User: The target is endoribonuclease YbeY from an unclassified Elusimicrobiota bacterium.

Target sequence: MKKKKITSQKIRVHKFNTSKEVPEELHNKIREIVFRTLKYERHNSGCELAVILTSDDEIQKLNSQYLDREAPTDILCFPYNEKGSIAGDIFISLDRAEEQAEEYGNTFKQEILFLVIHGVLHLLDWRDDTESSRRKMLRRQEEILNDFIT

Starting minibinder: SKEERERRFRQYLGVLGFIARNNDGLIELVEWMIRRLLRAFGVEEFSDEFSDFLRDFRRKVTEENKEKYGEEFIKEFNKLADEAEKKLAKQ

Predicted structure:
């Protein structure tokens, strides 16, 4: 059976105002892990996602100028309602990913991928607003990441 | 609620406009992101505050940044903004 190619899905990965190195193979891995997360969650419809890799400074500007409150600086997720597909945008701080990688003993790449999975799960309406839902979401993120890197 | 969706829509559109103003290399991406946002939002009922926001954003697209955005995107944005304003005028 012929697998549908990624060209029917629109997953765009871009840097925005950051000096941190993000090699092309990591862009490809990000697109792949978005696809893998959707597949793991049995979502077979199309998707239109942007993953924006940026800095703490830029996320802080967005929070202060447009969002009217302090929000975490590691990730922002903007879910859209779109009939028949997953659509939305994910903003990730590479500064925070680097800090968290060092803190947890993970590679920079692994931490970025972990945050991408987190964002996709939020777009799939996963919640982490209770201790129980947070633990369930983190466990699923770990399962998907481990499946991807092994 | 509808009011919360409109607030989120305004916030998201503001963020996307910020990216466009601060990185010319991302204009095509921002156009694509705005199209998705406008398509997903729906224009059943808009508040006066949202109508004012759309007028201000339309002015920025057409007057302050017209050379940055593609012609087809501008037409699509203006069409959706006009539809929203017509619904508010009937309230």
């Amino acid at each position: 059976m012929k697998k549908k190619k990624i060209t029917s899905q629109k997953i765009r990965v871009h840097k925005f105002n950051t000096s941190k190195e993000v090699p092309e193979e990591l862009h490809n891995k990000i697109r792949e892990i978005v696809f893998r997360t959707l597949k793991y969650e049995r979502h077979n419809s199309g998707c239109e996602l942007a993953v924006i890799l940026t800095s703490d400074d830029e996320i802080q500007k967005l929070n202060s100028q447009y969002l009217d409150r302090e929000a975490p600086t590691d990730i922002l997720c903007f879910p859209y309602n779109e009939k028949g597909s997953i659509a939305g945008d994910i903003f990730i701080s590479l500064d925070r990913a680097e800090e968290q990688a060092e803190e947890y003993g993970n590679t920079f790449k692994q931490e970025i991928l972990f945050l991408v999975i987190h964002g996709v799960l939020h777009l799939l309406d996963w919640r982490d607003d209770t201790e129980s839902s947070r633990r369930k979401m983190l466990r699923r993120q770990e399962e998907i990441l481990n499946d991807f890197i092994t | 609620s509808k009011e919360e969706r409109e607030r989120r829509f305004r916030q998201y559109l503001g963020v996307l406009g910020f990216i466009a103003r601060n990185n010319d290399g991302l204009i095509e991406l921002v156009e694509w992101m705005i199209r998705r946002l406008l398509r997903a939002f729906g224009v059943e009922e808009f508040s006066d505050e949202f109508s004012d926001f759309l007028r201000d954003f339309r002015r920025k697209v057409t007057e302050e940044n017209k050379e940055k955005y593609g012609e087809e995107f501008i037409k699509e944005f203006n069409k959706l903004a006009d539809e929203a304003e017509k619904k508010l005028a009937k309230q």

Expert: All structures and binding outcomes here are computational predictions, not measurements.

User: The first trial is W32D with M33N, in the binder's second helix. W32 lies against target K10, R12, E48, L49 and A50, and M33 against target A50 and D89. Is the pair favourable?

Expert: No, it is predicted to be highly unfavourable, so the starting design remains the template. D32 only grazes target K10, and N33 meets target Y80 instead. Small polar side chains probably cannot replace the lost nonpolar surface.

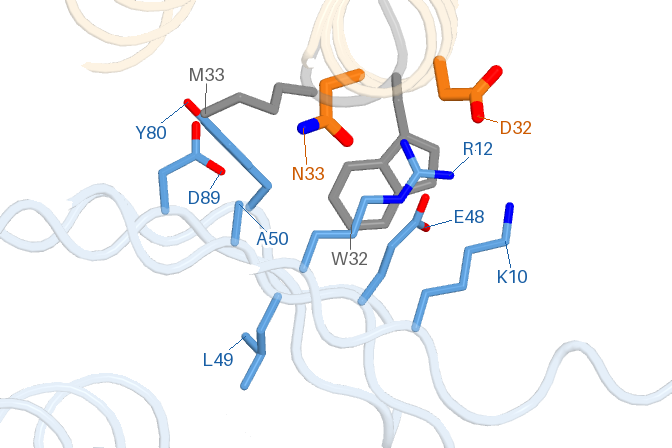
W32D and M33N, with old side chains gray, new ones orange, and target K10, R12, E48, A50, Y80 and D89 blue. The close-ups each come from a single predicted structure, whose polar contacts are dashed; only those that persist from model to model count as bonds in the text.

User: Binder Q11, in the first helix, hydrogen-bonds to target L67's backbone, and A40, in the second, touches target Y80 and E82. Does Q11L with A40H qualify as an improvement?

Expert: It doesn't; predicted binding is flat, and the template stays. L11 meets target F78 and H40 hydrogen-bonds to target E48, perhaps offsetting the lost contacts.

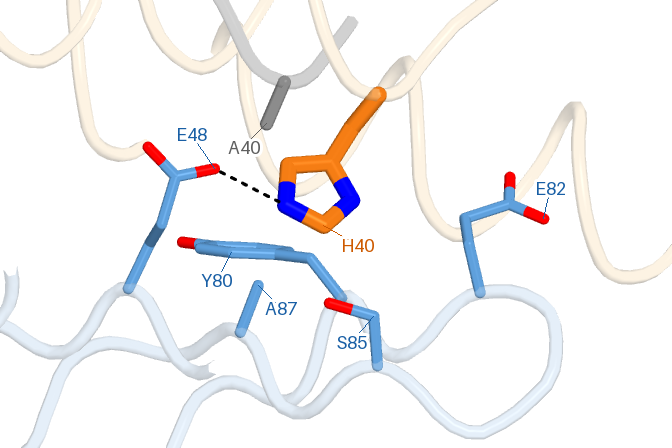
A40H near target E48, Y80 and E82, with the old binder laid onto the new pose.

User: In the first helix, G14 grazes target Y66, and I19 touches target F16 and F91. Does binding rise after G14D with I19M?

Expert: No, it is expected to stay level, so neither is kept. D14 rests against target Y66, while M19 retains both aromatic partners and adds target I52. That patch seems to tolerate another hydrophobic side chain.

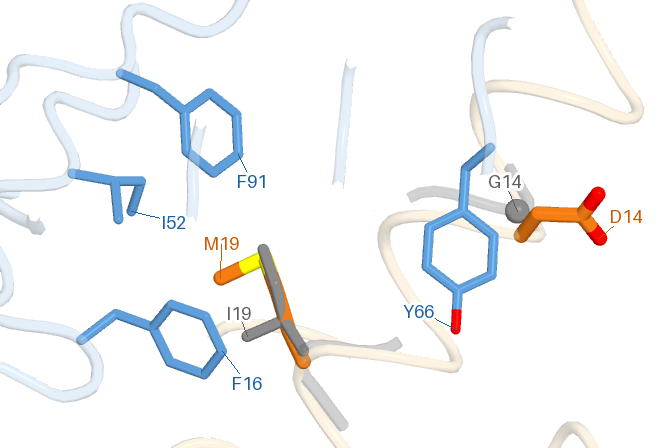
I19M and G14D with target F16, I52, Y66 and F91.

User: In the same helix, R5 brushes target N81, and Y12 lies against target F78 and Y80. Is R5Q with Y12I predicted to bind more strongly?

Expert: No, it is predicted to bind far more weakly, and the binder cannot be placed reliably. Losing an aromatic ring between two target rings may be responsible, though R5Q could contribute.

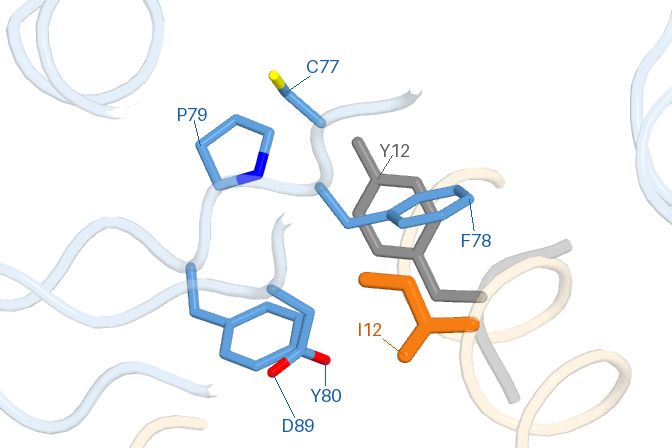
Y12I with target F78, P79 and Y80.

User: What happens with Q11V and M33G? Q11 contacts target L67, and M33 contacts target A50 and D89.

Expert: Modelled binding deteriorates sharply, with no dependable bound arrangement. Valine cannot make glutamine's hydrogen bond, while glycine removes packing and may loosen the helix. Either could matter.

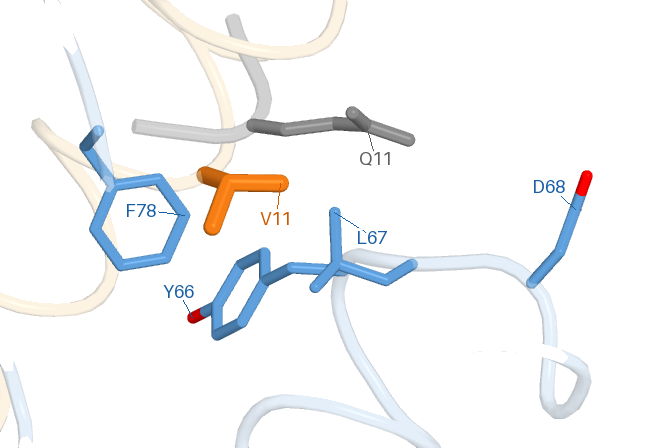
Q11V with target Y66, L67 and F78.

User: In the second helix, L29 touches target R12 and H14. R36 forms a salt bridge with target D89 and hydrogen-bonds to the target backbone at E48 and G88. Is L29Q with R36G favourable?

Expert: No, the prediction is very unfavourable, and the binder's position becomes uncertain. Removing arginine's polar network is a plausible cause, but its effect cannot be separated from losing the leucine.

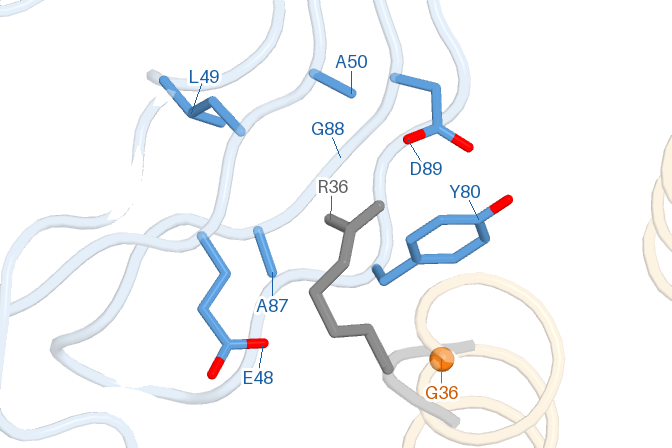
R36G with target E48, Y80, G88 and D89.

User: Q11 meets target L67, and W32 spans target K10, R12 and E48 through A50. Does Q11Y with W32Q qualify as a gain?

Expert: It doesn't; computed binding drops steeply, leaving no trustworthy contacts to read. Both trials replacing W32 fare badly, suggesting that its broad ring matters, although neither changes it alone.

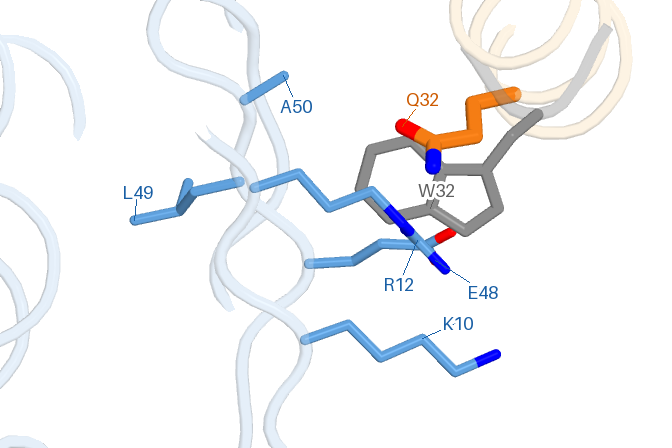
W32Q with target K10, R12, E48, L49 and A50.

User: L29 rests on target R12 and H14, and M33 on target A50 and D89. Determine whether binding rises after L29K with M33A.

Expert: No, it is predicted to fall a long way, and no reliable complex emerges. Lysine may be repelled by target R12, while alanine may leave a gap.

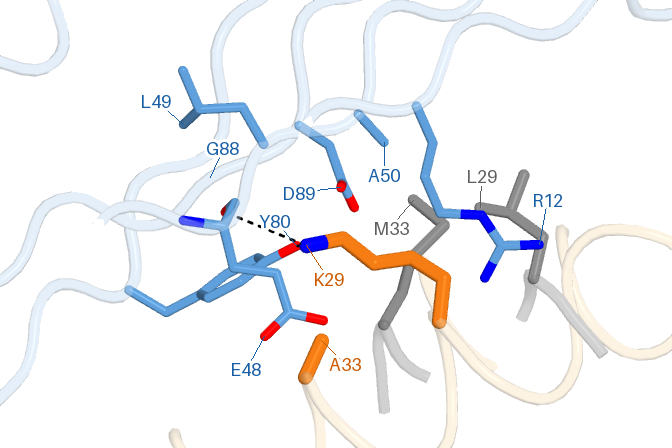
L29K and M33A with target R12, A50, Y80 and D89.

User: F18, in the first helix, touches target F16, K61, L62 and Y66. G70, in the fourth, has no lasting target contact. Does F18Y with G70T bind more strongly?

Expert: No, predicted binding is comparable, so the template is unchanged. Y18 keeps those neighbours and hydrogen-bonds to target E58. That bond may only repay the cost of taking the hydroxyl out of water.

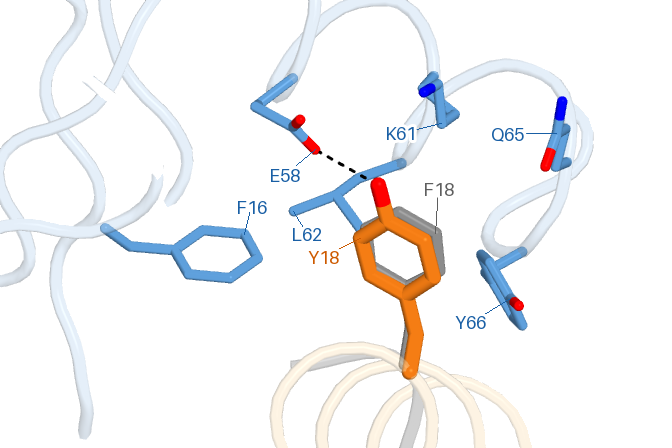
F18Y with target F16, E58, K61, L62 and Y66.

User: What happens when F18Y, at that same patch, comes with G14N? G14 only skims target Y66.

Expert: Predicted binding improves, and both changes enter the template. N14 lies against target Y66, Y18 again bonds to target E58, and binder R8 and F9 reach target F78. The previous trial suggests that N14 contributes, perhaps by adding contact or steadying the helix, but it may need Y18.

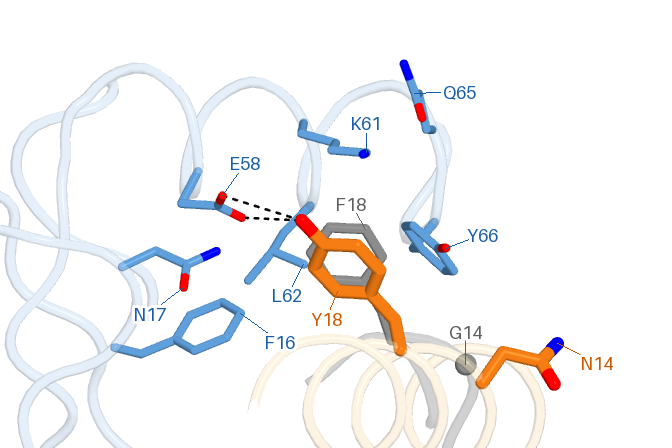
F18Y and G14N with target F16, E58, K61 and Y66.

User: Neither E6 nor L16, both in the binder's first helix, contacts the target consistently. Is E6R with L16Y favourable?

Expert: Yes, it is predicted to be highly favourable, and both join the template. Y16 reaches target F78 and hydrogen-bonds to target Y80 and D89, while binder R8 gains a salt bridge to target E82. Tyrosine's ring and hydroxyl seem to suit this mixed aromatic and acidic site. R6 makes no lasting contact, though its charge could help indirectly.

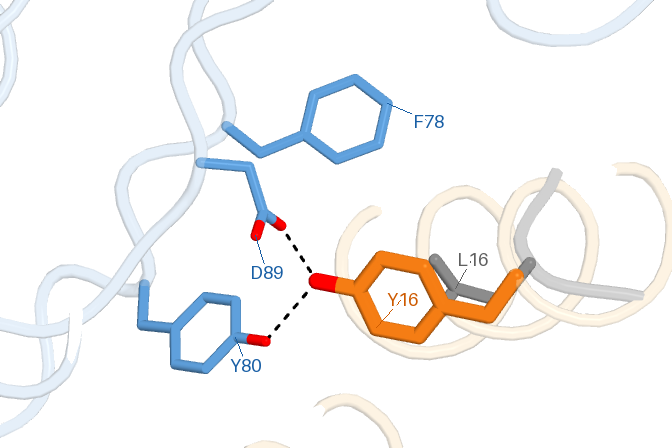
L16Y with target F78, Y80 and D89.

User: In this template's second helix, M33 only brushes target A50, Y80 and D89, and R39 forms a salt bridge with target E48. Does M33N with R39K qualify as an improvement?

Expert: It doesn't; modelled binding goes down sharply. N33 grazes target A50 and D89, and K39 loses the bridge. Lysine may lack the reach or geometry needed, and asparagine may weaken the helix.

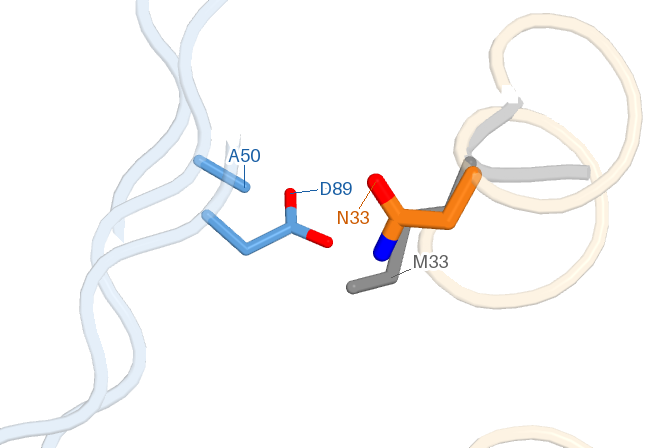
M33N with target A50 and D89.

User: F41, also in the second helix, touches target Y80 and E82, while M33 has those same light contacts. Does binding rise after M33L with F41L?

Expert: No, it is expected to fall greatly. L33 keeps the faint contacts, but L41 loses steady touch with the target. The missing ring is a likely explanation, although neither change is isolated.

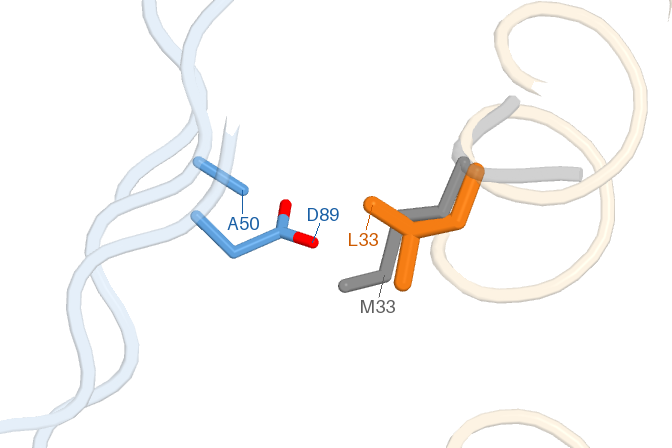
M33L with target A50 and D89.

User: L26, in a binder loop, touches target H14 and F16. R36 bonds to target E48, Y80, G88 and D89. Is L26M with R36A predicted to bind more strongly?

Expert: No, the prediction is for much weaker binding. M26 keeps both partners, whereas A36 merely touches target E48. This again points toward the lost arginine network.

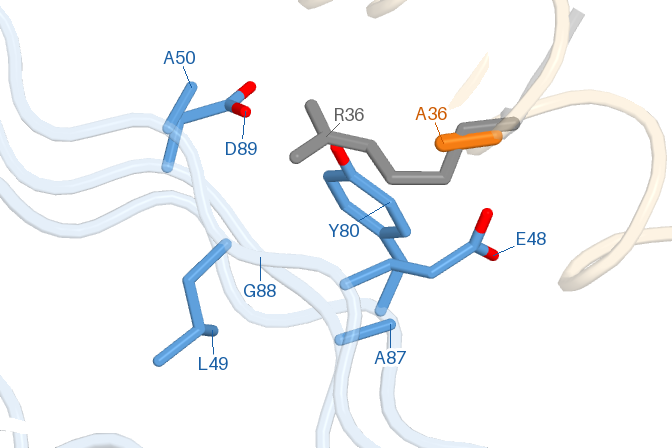
R36A with target E48, Y80, G88 and D89.

User: What happens with R36N and A40G? R36 holds that network, and A40 sits against target Y80 and E82.

Expert: Computed binding deteriorates severely. N36 touches only target Y80, G40 makes glancing contacts, and binder Y16 loses its packing against target F78 and D89. Asparagine is probably too short, besides being uncharged, and glycine may destabilise the helix.

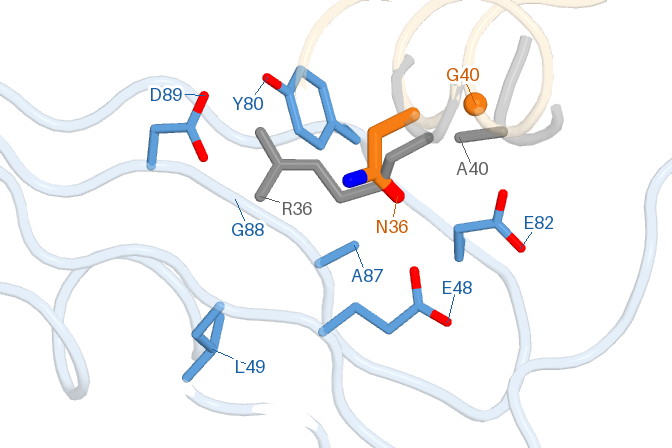
R36N and A40G with target E48, Y80, E82 and D89.

User: L26 lies against target H14 and F16, and A40 against target Y80 and E82. Is L26A with A40V favourable?

Expert: No, it is predicted to be strongly unfavourable. A26 only brushes target K15, V40 keeps just target Y80, and binder R5 and R8 lose their salt bridges to target E82. Alanine probably underfills the loop's site, while branched valine may shift the fit.

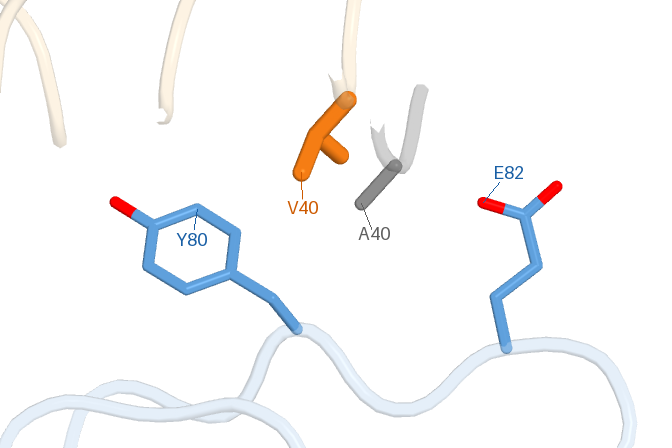
A40V with target Y80 and E82.

User: Binder Y16 engages target F78, Y80 and D89, and L26 covers target H14 and F16. Does Y16L with L26A qualify as a gain?

Expert: It doesn't; predicted binding drops far below the template's. Neither new side chain holds a target contact, probably because both are too short to reach.

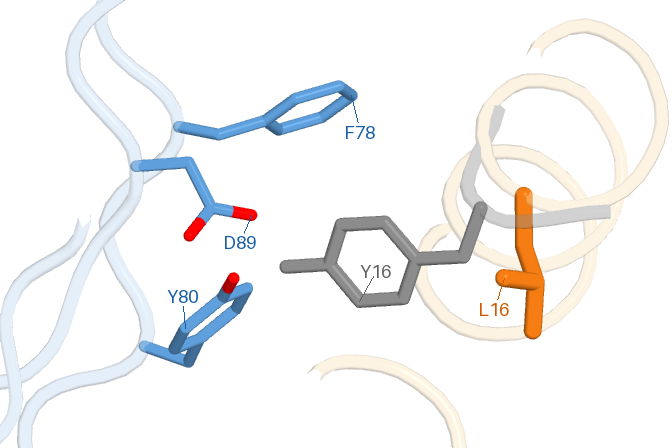
Y16L with target F78, Y80 and D89.

User: Which design is best overall?

Expert: The template carrying E6R, G14N, L16Y and F18Y. It is predicted to bind far better than the start, with a confidently modelled interface.

Final sequence: SKEERRRRFRQYLNVYGYIARNNDGLIELVEWMIRRLLRAFGVEEFSDEFSDFLRDFRRKVTEENKEKYGEEFIKEFNKLADEAEKKLAKQ

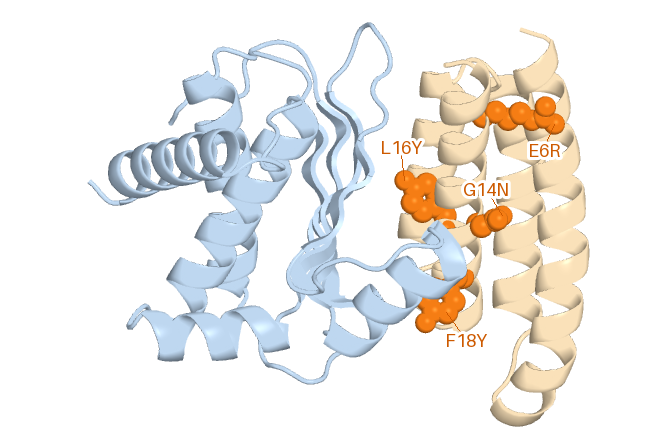
The final complex, with the target pale blue, the binder pale orange and side chains that differ from the start as orange spheres.

User: What does this target want from a binder?

Expert: The predictions favour aromatic and hydrophobic contacts combined with well-placed polar groups, though paired changes leave individual contributions uncertain.

On the first helix, they favour Y12 against target F78 and Y80, and Y16 reaching target D89. Hydrophobic V15 meets target L62, Y66 and F78, and I19 covers target F16 and F91, where methionine also seems acceptable. N14 and Y18 work as a pair around target Y66 and E58.

In the loop and second helix, they favour leucines at 26 and 29 beside target H14, and broad W32 across target R12, E48 and L49. Long, positive R36 and R39 pair with target D89 and E48 respectively, while small A40 and aromatic F41 sit against target Y80 and E82.

The predictions disfavour variants that shorten these aromatics, arginines or L26, make position 29 polar, or put glycine in the second helix. Every variant replacing M33 also fares badly, which its light contacts in the final design do not explain, so keeping methionine is the cautious choice.